# Mutating a minibinder against an Actinomycetes VOC domain protein

The target is a VOC domain-containing protein from Actinomycetes, possibly a single domain of a larger protein.

Target sequence: MTTSAMPPDVSGFGRVTQIAWVTDDLDATEAMLSAVFGVKKWTRIPDVHFGPETCTYRGAPADFTATIALSYLDDMQLELILPVSGTSIYTEFLERNSAGLHHVCVEPPDLDVALDHATSQGMEVVQDGVMPGGMRFAYLSAPAAALPYMELVFVPPEIRAFYDYIKNEQA

The binder is a helical miniprotein of 74 residues.

Starting design: MKEEKVRQLRRLIRRFKRLVRSGKGGDEDDKEELEFLKRKIMKAFADFIFSDDGDDEELRDLFEEFFRELRRYR

Folding the sequences together gives this model.
Amino acid sequence: MTTSAMPPDVSGFGRVTQIAWVTDDLDATEAMLSAVFGVKKWTRIPDVHFGPETCTYRGAPADFTATIALSYLDDMQLELILPVSGTSIYTEFLERNSAGLHHVCVEPPDLDVALDHATSQGMEVVQDGVMPGGMRFAYLSAPAAALPYMELVFVPPEIRAFYDYIKNEQA
Amino acid sequence: MKEEKVRQLRRLIRRFKRLVRSGKGGDEDDKEELEFLKRKIMKAFADFIFSDDGDDEELRDLFEEFFRELRRYR
């Protein structure tokens, strides 16, 4: 964000920075979104393991793998998640639905403050963790409010630079 | 295995830095080679960033060096 004209975010969440899908056919989903949105390139991060030492799924140690594909529509990150193995909120989604829109993501200035606020409002953390390099993520659910999952993340500088590269490849 | 990855990555980053610093950014052959090097290094980073090697300090330092040069290149 380069402009100071935007009002401060008083919720502690920040702006929506990502829209994400869960899919069982990554090639088909990439092709459709490319055709519809005009995005030019997708970057795949294959076989990402969310392991029991640093990640949690519904209160228990996590052990699942997914392939992630990223692209950008202007400043909005588009994320596709293909579950590969293990149980996760992504496999739950595919068991209940066709492939589809799964969550929005925000990057709050203080992740712990944003999590405290969200849970105080009745949201529940259903999947969270720390990835290599110090990226933190947490998925929040509020089923009684009929909201999609919301993901809160902390993005370290090296991953930010990678995201900037992916965004710049759309030009 | 790790030592081979580090050596290969260091060679690619050194070549990238030389091309960026030579001031030949307008030459179509240099532009094509820079794009090839960027893609190859970014593919390596995508394989690295959430892998078992993702907390390796030497690899992180090399990628940090690359991203510093990439920002200067624009």
């Amino acid at each position: 964000m380069t402009t100071s004209a935007m009002p401060p975010d008083v919720s502690g969440f920040g702006r929506v920075t990502q829209i994400a899908w869960v899919t069982d056919d990554l090639d088909a989903t990439e092709a459709m979104l490319s055709a519809v949105f005009g995005v030019k390139k997708w970057t795949r991060i294959p076989d990402v393991h969310f392991g029991p030492e640093t990640c949690t799924y519904r209160g228990a140690p996590a052990d699942f793998t997914a392939t992630i594909a990223l692209s950008y529509l202007d400043d909005m990150q588009l994320e596709l998640i293909l579950p590969v193995s293990g149980t996760s909120i992504y496999t739950e989604f595919l068991e209940r639905n066709s492939a589809g829109l799964h969550h929005v993501c925000v990057e709050p200035p203080d992740l712990d403050v944003a999590l405290d606020h969200a849970t105080s409002q009745g949201m529940e953390v259903v999947q969270d963790g720390v990835m290599p390099g110090g990226m933190r993520f947490a998925y929040l659910s509020a089923p009684a409010a009929a909201l999609p999952y919301m993901e809160l993340v902390f993005v370290p500088p090296e991953i930010r630079a990678f995201y900037d590269y992916i965004k710049n490849e759309q030009a | 295995m790790k030592e081979e990855k580090v050596r290969q990555l260091r060679r690619l980053i050194r070549r990238f830095k030389r091309l960026v610093r030579s001031g030949k950014g307008g030459d179509e052959d240099d532009k094509e080679e820079l794009e090839f090097l960027k893609r190859k290094i970014m593919k390596a980073f995508a394989d690295f960033i959430f892998s078992d090697d993702g907390d390796d300090e030497e690899l992180r330092d090399l990628f940090e060096e690359f991203f510093r040069e990439l920002r200067r290149y624009r």

The site on the target includes a helical stretch from Glu158 to Glu169, where acidic side chains flank the aromatic Phe162 and Tyr165. Nearby strands supply the nonpolar Ile45, Val48, Met131 and Met135, and loops add Lys41, Pro132 and Gly133. All structures and binding effects here are model predictions, so experiments might show something different.

Each variant is built from, and compared with, the best design so far, called the incumbent. Mutations are always in the binder. Residues numbered above 74 belong to the target, and lower-numbered target residues are identified as such.

## R39I + M42E + A46V + S51F

In the binder's second helix, Met42 rests against Phe162 and Tyr165, and Ala46 against Phe162. Arg39 grazes Tyr165, and Ser51 grazes Pro132.

Predicted affinity falls, and the model cannot place the variant reliably. A charged glutamate may be a poor substitute for methionine against aromatic rings, though the other mutations could also contribute.

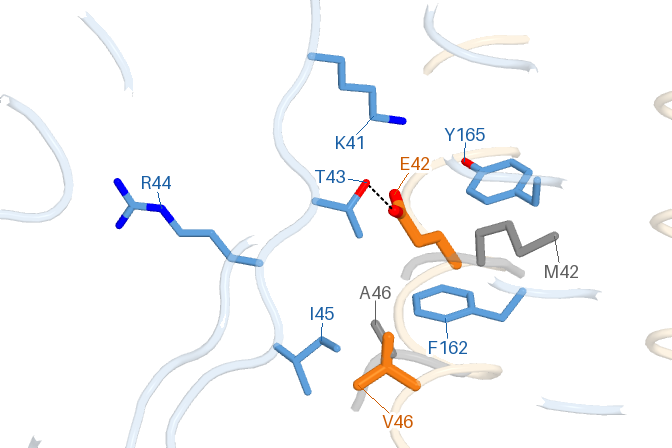
M42E and A46V near target Ile45, Phe162 and Tyr165, with old side chains in gray, new ones in orange and target residues in blue. Here and below, any dashes link polar atoms that lie close in one sampled model; the text counts only contacts that most of the models share.

## A46M + R60H + L70M

Ala46 sits against Phe162. In the third helix, Arg60 lightly contacts Gly133 and Glu158, while Leu70 just reaches Tyr165.

The combination is computed to be strongly unfavorable, with no dependable binding geometry. One possibility is that methionine needs more room than the alanine site offers.

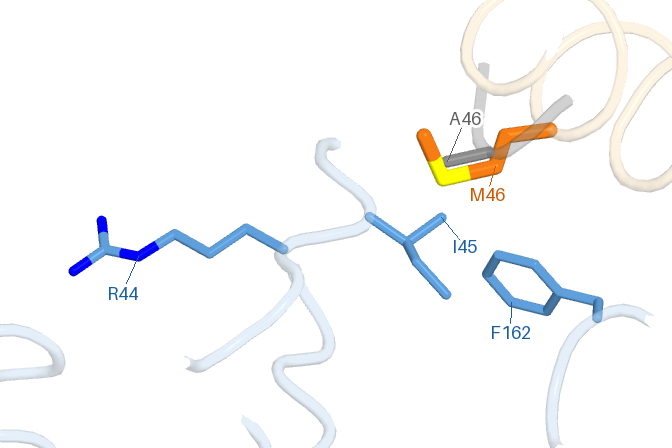
A46M beside target Arg44, Ile45 and Phe162.

## E35N + F50M + D55M + F67M

Glu35 lies near the similarly charged Glu169. Phe50 covers a patch formed by target Ile45, Val48, Met131, Met135 and Ile159. Loop residue Asp55 touches Pro132 and hydrogen-bonds to the Gly133 backbone, and Phe67 meets Ala161 and Phe162.

This variant underperforms badly in silico, and its position on the target is uncertain. Flexible methionines may fail to replace the broad, rigid surfaces of the phenylalanines.

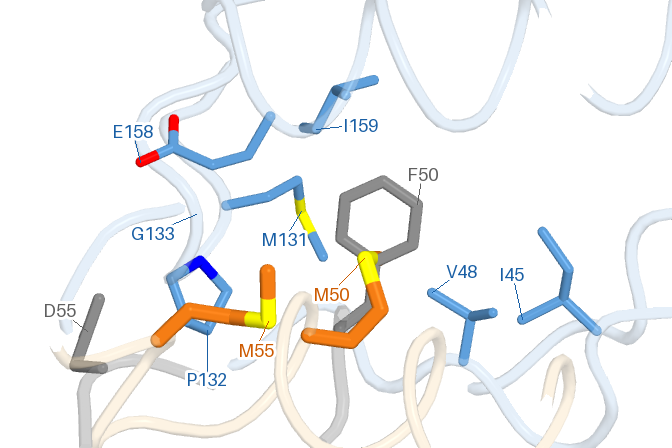
F50M and D55M with target Ile45, Val48, Met131, Pro132, Gly133 and Ile159.

## K5R + R60A + F67I

Lys5, in the first helix, has no consistent target partner. Arg60 brushes Gly133 and Glu158, and Phe67 leans on Ala161 and Phe162.

By the model, the variant is much less likely to bind. No reliable complex emerges, so the loss cannot be traced to a particular side chain.

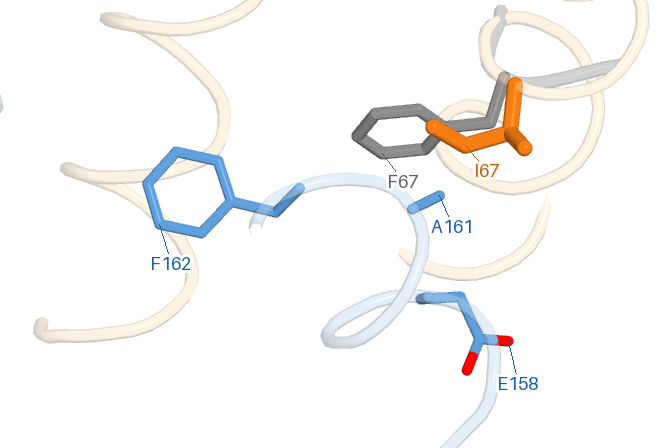
F67I near target Glu158, Ala161 and Phe162, with the variant overlaid on the incumbent's pose.

## A46W + I49L + F67L

Ala46, Ile49 and Phe67 all contact Phe162, and Phe67 also reaches Ala161.

These mutations are expected to hurt considerably, and they leave the docking unresolved. Like methionine before it, tryptophan may overfill position 46, although the leucines also reshape the surface around Phe162.

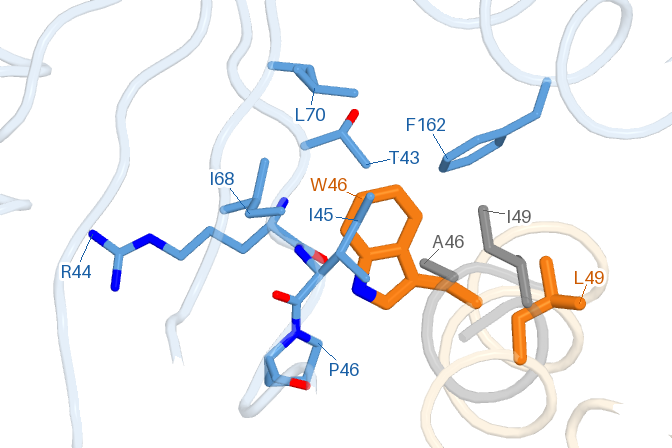
A46W and I49L near target Ile45, Pro46 and Phe162, with the variant overlaid on the incumbent's pose.

## K38Y + E64D + L70F

Lys38 and Leu70 each make glancing contact with Tyr165. Glu64 sits close to another negative charge, Glu158.

Predicted affinity falls sharply, and no trustworthy arrangement is found. Adding rings on both helices might crowd Tyr165, while aspartate keeps the negative charge at position 64.

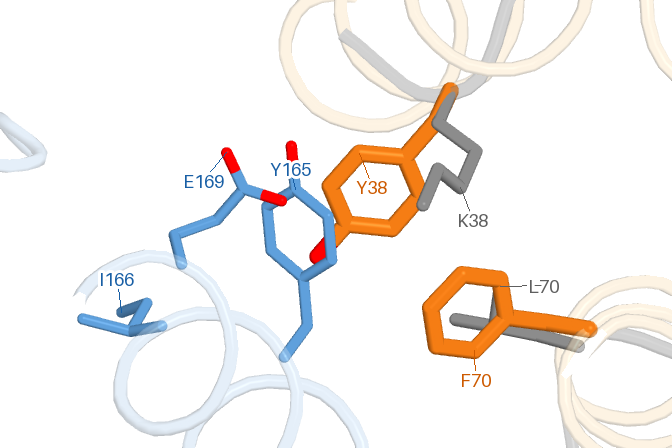
K38Y and L70F near target Tyr165, Ile166 and Glu169, with the variant overlaid on the incumbent's pose.

## V20L + D55N + E64K + F67I

Val20 has no regular target contact. Asp55 engages Pro132 and the Gly133 backbone, Glu64 is near Glu158, and Phe67 touches Ala161 and Phe162.

Predicted affinity is essentially unchanged, so the incumbent stays. Asn55 preserves the loop contacts, and Lys64 forms a salt bridge with Glu158. Binder Lys38 gains contact with Tyr165 and a salt bridge to Glu169, and Phe63 reaches Phe162. However, Ile67 keeps only Ala161, and Phe45 loses Glu158 and Phe162. The gains and losses may cancel.

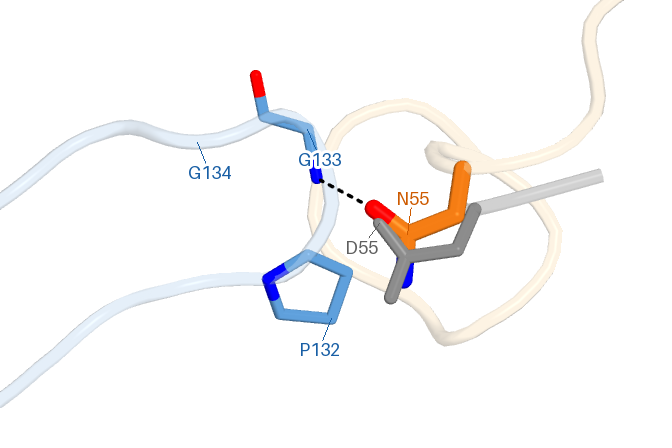
D55N beside target Pro132, Gly133 and Gly134.

## K38L + F45Q + F50H + D55N

Lys38 skims Tyr165, and Phe45 lies against Glu158 and Phe162. Phe50 covers the nonpolar patch around target Ile45 and Ile159, while Asp55 meets Pro132 and Gly133.

The model rates this variant far less likely to bind and cannot settle on a placement. Polar replacements for both phenylalanines plausibly weaken the hydrophobic contact.

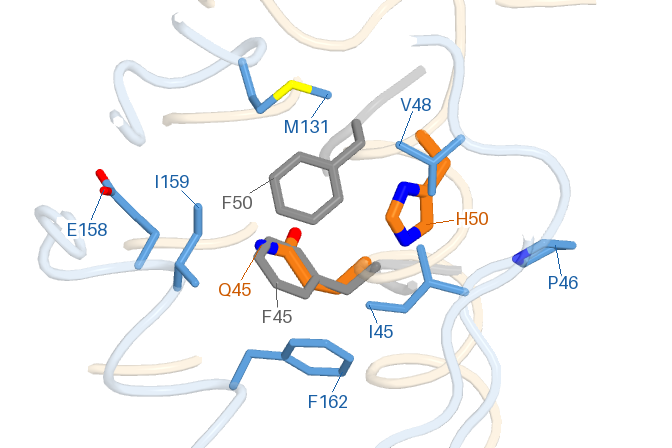
F50H and F45Q near target Ile45, Val48, Glu158, Ile159 and Phe162, with the variant overlaid on the incumbent's pose.

## I49Y + S51I + F67I + L70Y

Ile49 contacts Phe162, and Phe67 contacts both Ala161 and Phe162. Ser51 and Leu70 only brush Pro132 and Tyr165, respectively.

Predicted affinity rises sharply. The variant becomes the incumbent, and all four mutations carry forward.

The binder shifts on the target. Tyr49 now lies against Gly133, Glu158 and Ile159, Ile51 meets target Ile45 and Val48, and Ile67 retains Ala161. Tyr70 rests on Tyr165 and Glu169 and hydrogen-bonds to the latter. Binder Lys38 also settles against that pair, and Glu35 forms a salt bridge with target Lys41. In exchange, Phe50 lets go of target Val48 and Met131, and Asp55 loses its contact with Pro132.

The likely benefit is that marginal positions become substantial contacts at both ends of the site. No mutation is isolated, but F67I also appeared in a losing and a neutral variant, so it seems insufficient alone.

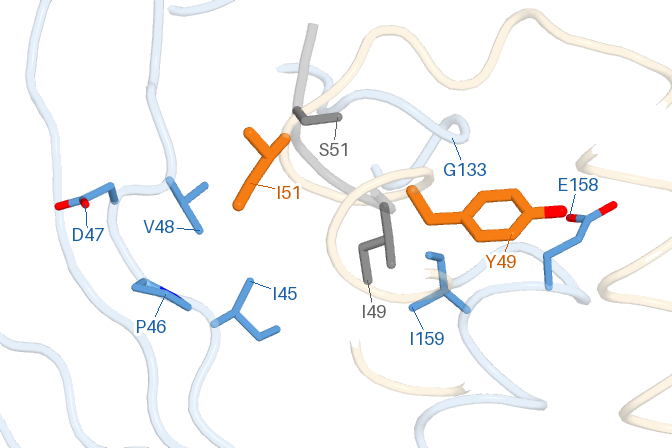
I49Y and S51I with target Ile45, Val48, Gly133, Glu158 and Ile159.

## D53S + E64H + Y70F + R74T

Asp53 grazes Pro132, Glu64 remains near Glu158, and terminal Arg74 lies against Asn168. Tyr70 contacts Tyr165 and hydrogen-bonds to Glu169.

The set is computed to be highly unfavorable. Phe70 keeps Tyr165 but, lacking a hydroxyl, loses the bond to Glu169. Lys38 also slips off Glu169, while Thr74 and Ser53 make only faint contacts. A new hydrogen bond from His64 to Glu158 and a salt bridge from Arg71 to Asp164 apparently cannot offset the looser hold around Glu169.

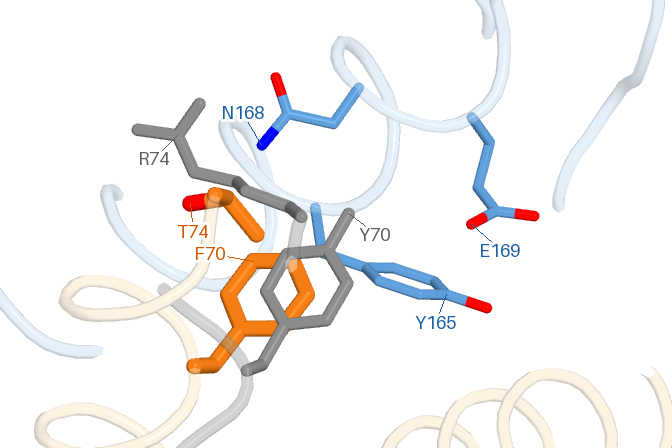
Y70F and R74T beside target Tyr165, Asn168 and Glu169.

## A44H + F45Y + D53P

Ala44 makes no sustained target contact. Binder Phe45 lies against Glu158 and Phe162, and Asp53 is at the edge of Pro132.

This variant outperforms the incumbent in silico and replaces it, with all three mutations kept. Tyr45 retains the ring contacts and adds a hydrogen bond to the Glu158 backbone. Pro53 sits more fully against Pro132 and may stiffen the binder's loop, while His44 has no stable partner. The hydroxyl and the proline are both plausible sources of the gain.

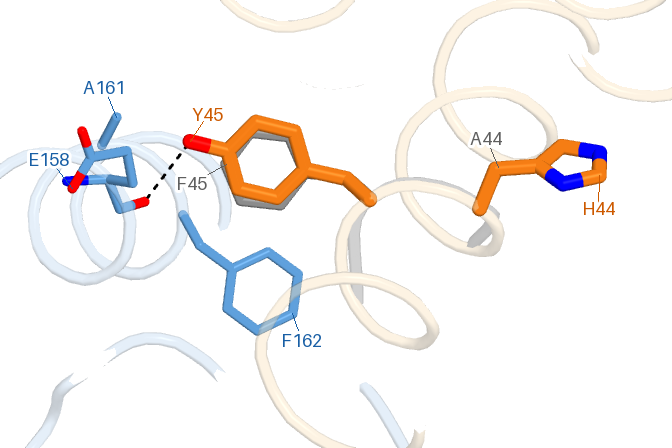
F45Y and A44H near target Glu158, Ala161 and Phe162.

## M42I + Y45N + A46V + P53I

Met42 contacts Phe162 and Tyr165, Tyr45 engages Glu158 and Phe162, and Pro53 meets Pro132. Ala46 now sits against both target Ile45 and Phe162.

The variant is much less likely to bind, by the model, and its placement is unreliable. Losing the Tyr45 ring while putting branched side chains at 42 and 46 probably spoils the fit around Phe162.

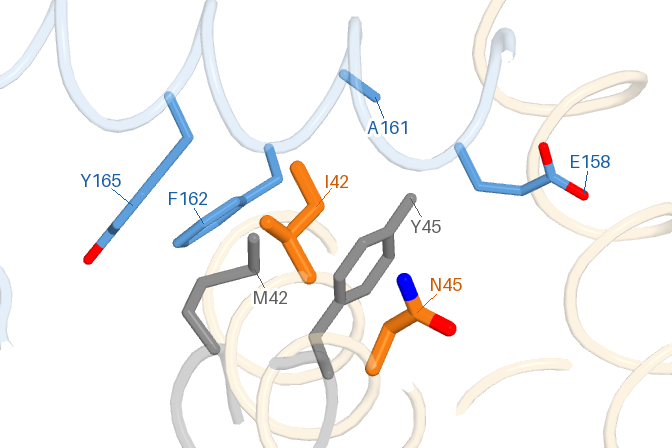
Y45N and M42I near target Glu158, Ala161, Phe162 and Tyr165.

## I13L + K38T + Y45F + I51V

Ile13 has no persistent target contact. Lys38 lies along Tyr165 and forms a salt bridge with Glu169, Tyr45 hydrogen-bonds to the Glu158 backbone, and Ile51 touches target Ile45.

Predicted affinity drops steeply. Thr38 keeps Tyr165 but loses the salt bridge, and Phe45 keeps the ring contacts without the hydrogen bond. The shorter Val51 only skims the target from Ile45 to Val48. Tyr70, though unmutated, loses its bond to Glu169, which suggests that these polar contacts depend on one another.

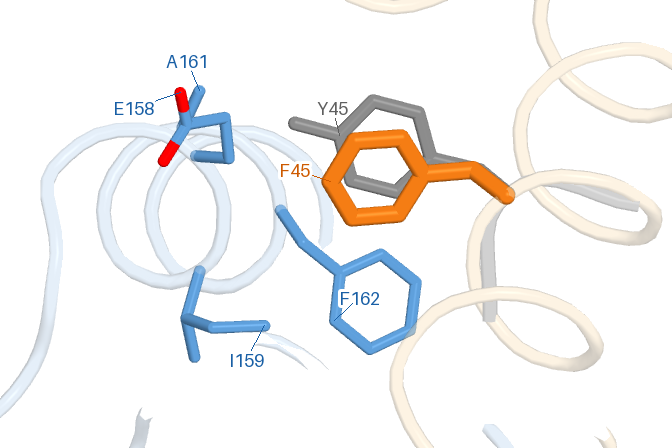
Y45F beside target Glu158, Ile159, Ala161 and Phe162.

## K38T + Y45F + Y49V + R71V

Lys38 pairs with Glu169, and Tyr45 bonds to Glu158. Tyr49 contacts Gly133, Glu158 and Ile159, and its backbone hydrogen-bonds to that of Gly133. Arg71 brushes Ala161 and Asp164.

The mutations are expected to hurt. The polar links from positions 38, 45 and 70 vanish again, a likely cause. Val49 loses Glu158 but keeps Ile159 and the backbone bond, which needs no particular side chain. Val71 grazes Ala161, and Arg74 moves from Asn168 to Asp164. New contacts from Phe50 to Met135 and from Ile67 to Glu158 may soften the loss.

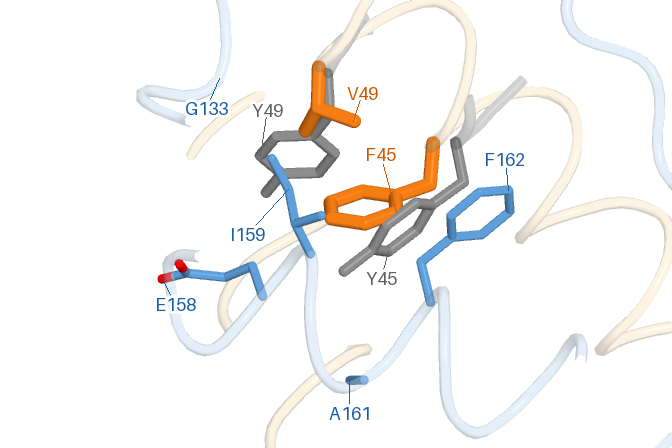
Y49V and Y45F with target Gly133, Glu158, Ile159 and Phe162.

## E35D + Y45H + F50L + R74H

Glu35 is near Glu169, Tyr45 engages Glu158 and Phe162, and Arg74 touches Asn168. Phe50 now spans target Ile45, Ile159 and Phe162.

In silico, the variant underperforms by a wide margin and has no well-defined binding mode. Smaller side chains at 45 and 50 may leave the hydrophobic center poorly covered.

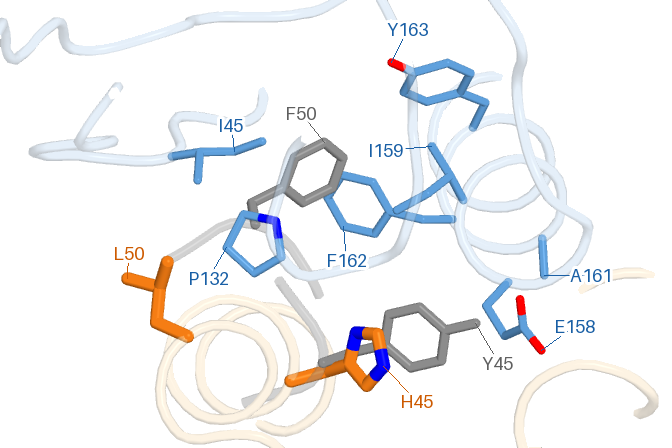
F50L and Y45H near target Ile45, Glu158, Ile159 and Phe162, with the variant overlaid on the incumbent's pose.

## Q8E + E35K + F63L

Neither Gln8 nor Phe63 contacts the target consistently. Glu35 sits near the negative charge of Glu169.

The change is computed to be unfavorable. None of the new residues finds a lasting partner, so reversing the charge at 35 yields no salt bridge. The contacts do not explain the decline.

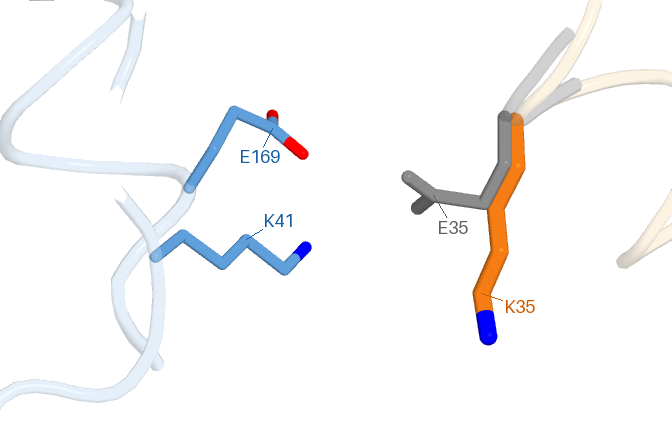
E35K with target Lys41 and Glu169.

## K38T + Y45F + E64K

Lys38 forms its salt bridge with Glu169, Tyr45 bonds to the Glu158 backbone, and Glu64 lies near the Glu158 side chain.

A large fall in affinity is predicted. Thr38 holds only Tyr165, and Phe45 adds Ile159 but lacks the hydrogen bond. Tyr70 switches its bond from Glu169 to Asn168. Lys64 merely grazes Glu158, without the salt bridge it made in the earlier background. Every variant containing K38T + Y45F has lost ground, which implicates the pair without separating its members.

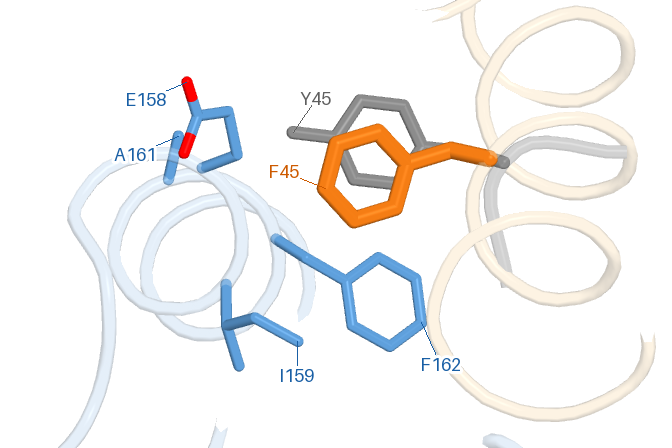
Y45F with target Glu158, Ile159, Ala161 and Phe162.

## R39M + E64Q + R74K

Arg39 is close to target Lys41 and Glu64 to Glu158, both pairings of like charges. Arg74 rests against Asn168.

The variant performs about the same in silico, and the incumbent stays. Met39 brushes Tyr165, Gln64 brushes Glu158, Lys74 forms a salt bridge with Glu169, and Tyr70 gains contact with Asn168. These charge changes may matter little because exposed side chains are screened by water.

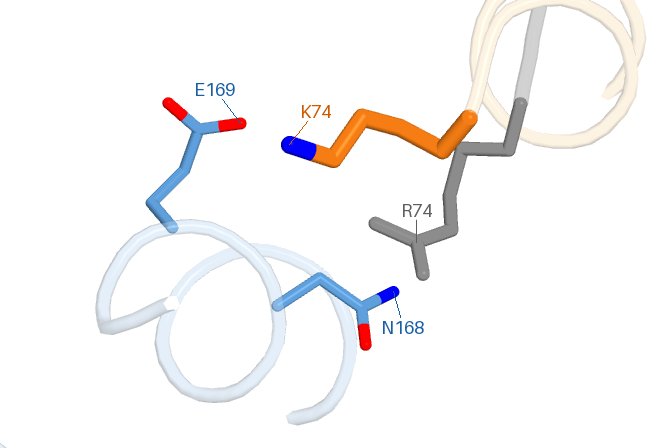
R74K beside target Asn168 and Glu169.

## The best design and what the target favors

The best design carries A44H + F45Y + I49Y + S51I + D53P + F67I + L70Y. It far outperforms the starting design in silico, and its interface is modelled with confidence.

Final design: MKEEKVRQLRRLIRRFKRLVRSGKGGDEDDKEELEFLKRKIMKHYADFYFIDPGDDEELRDLFEEFIREYRRYR

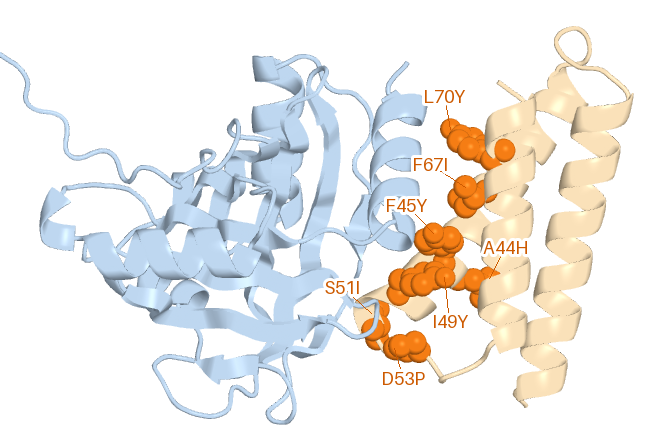
The whole complex, with the target in pale blue, the binder in pale orange and side chains that differ from the start as orange spheres.

The predictions favor a nonpolar surface around target Phe162, Ile159 and Ile45, supplied by the binder's second helix. That means flexible Met42, small Ala46 and aromatic rings at 45, 49 and 50. Ile51 extends the cover over target Ile45, Pro53 meets Pro132, and Ile67 meets Ala161.

At the margins, they favor side chains that combine surface contact with a polar bond. Tyr45 reaches the Glu158 backbone, while Lys38 and Tyr70 lie against Tyr165 and hold Glu169 through a salt bridge and a hydrogen bond.

The predictions argue against enlarging Ala46, replacing Met42 or Phe50, putting small polar residues at 45, or removing the polar groups of Lys38, Tyr45 and Tyr70. These mutations always came with others, so their individual costs are inferred. Variants that remove like-charge pairings at 35, 39 or 64 show no predicted gain, which suggests putting close fit and well-placed polar bonds first.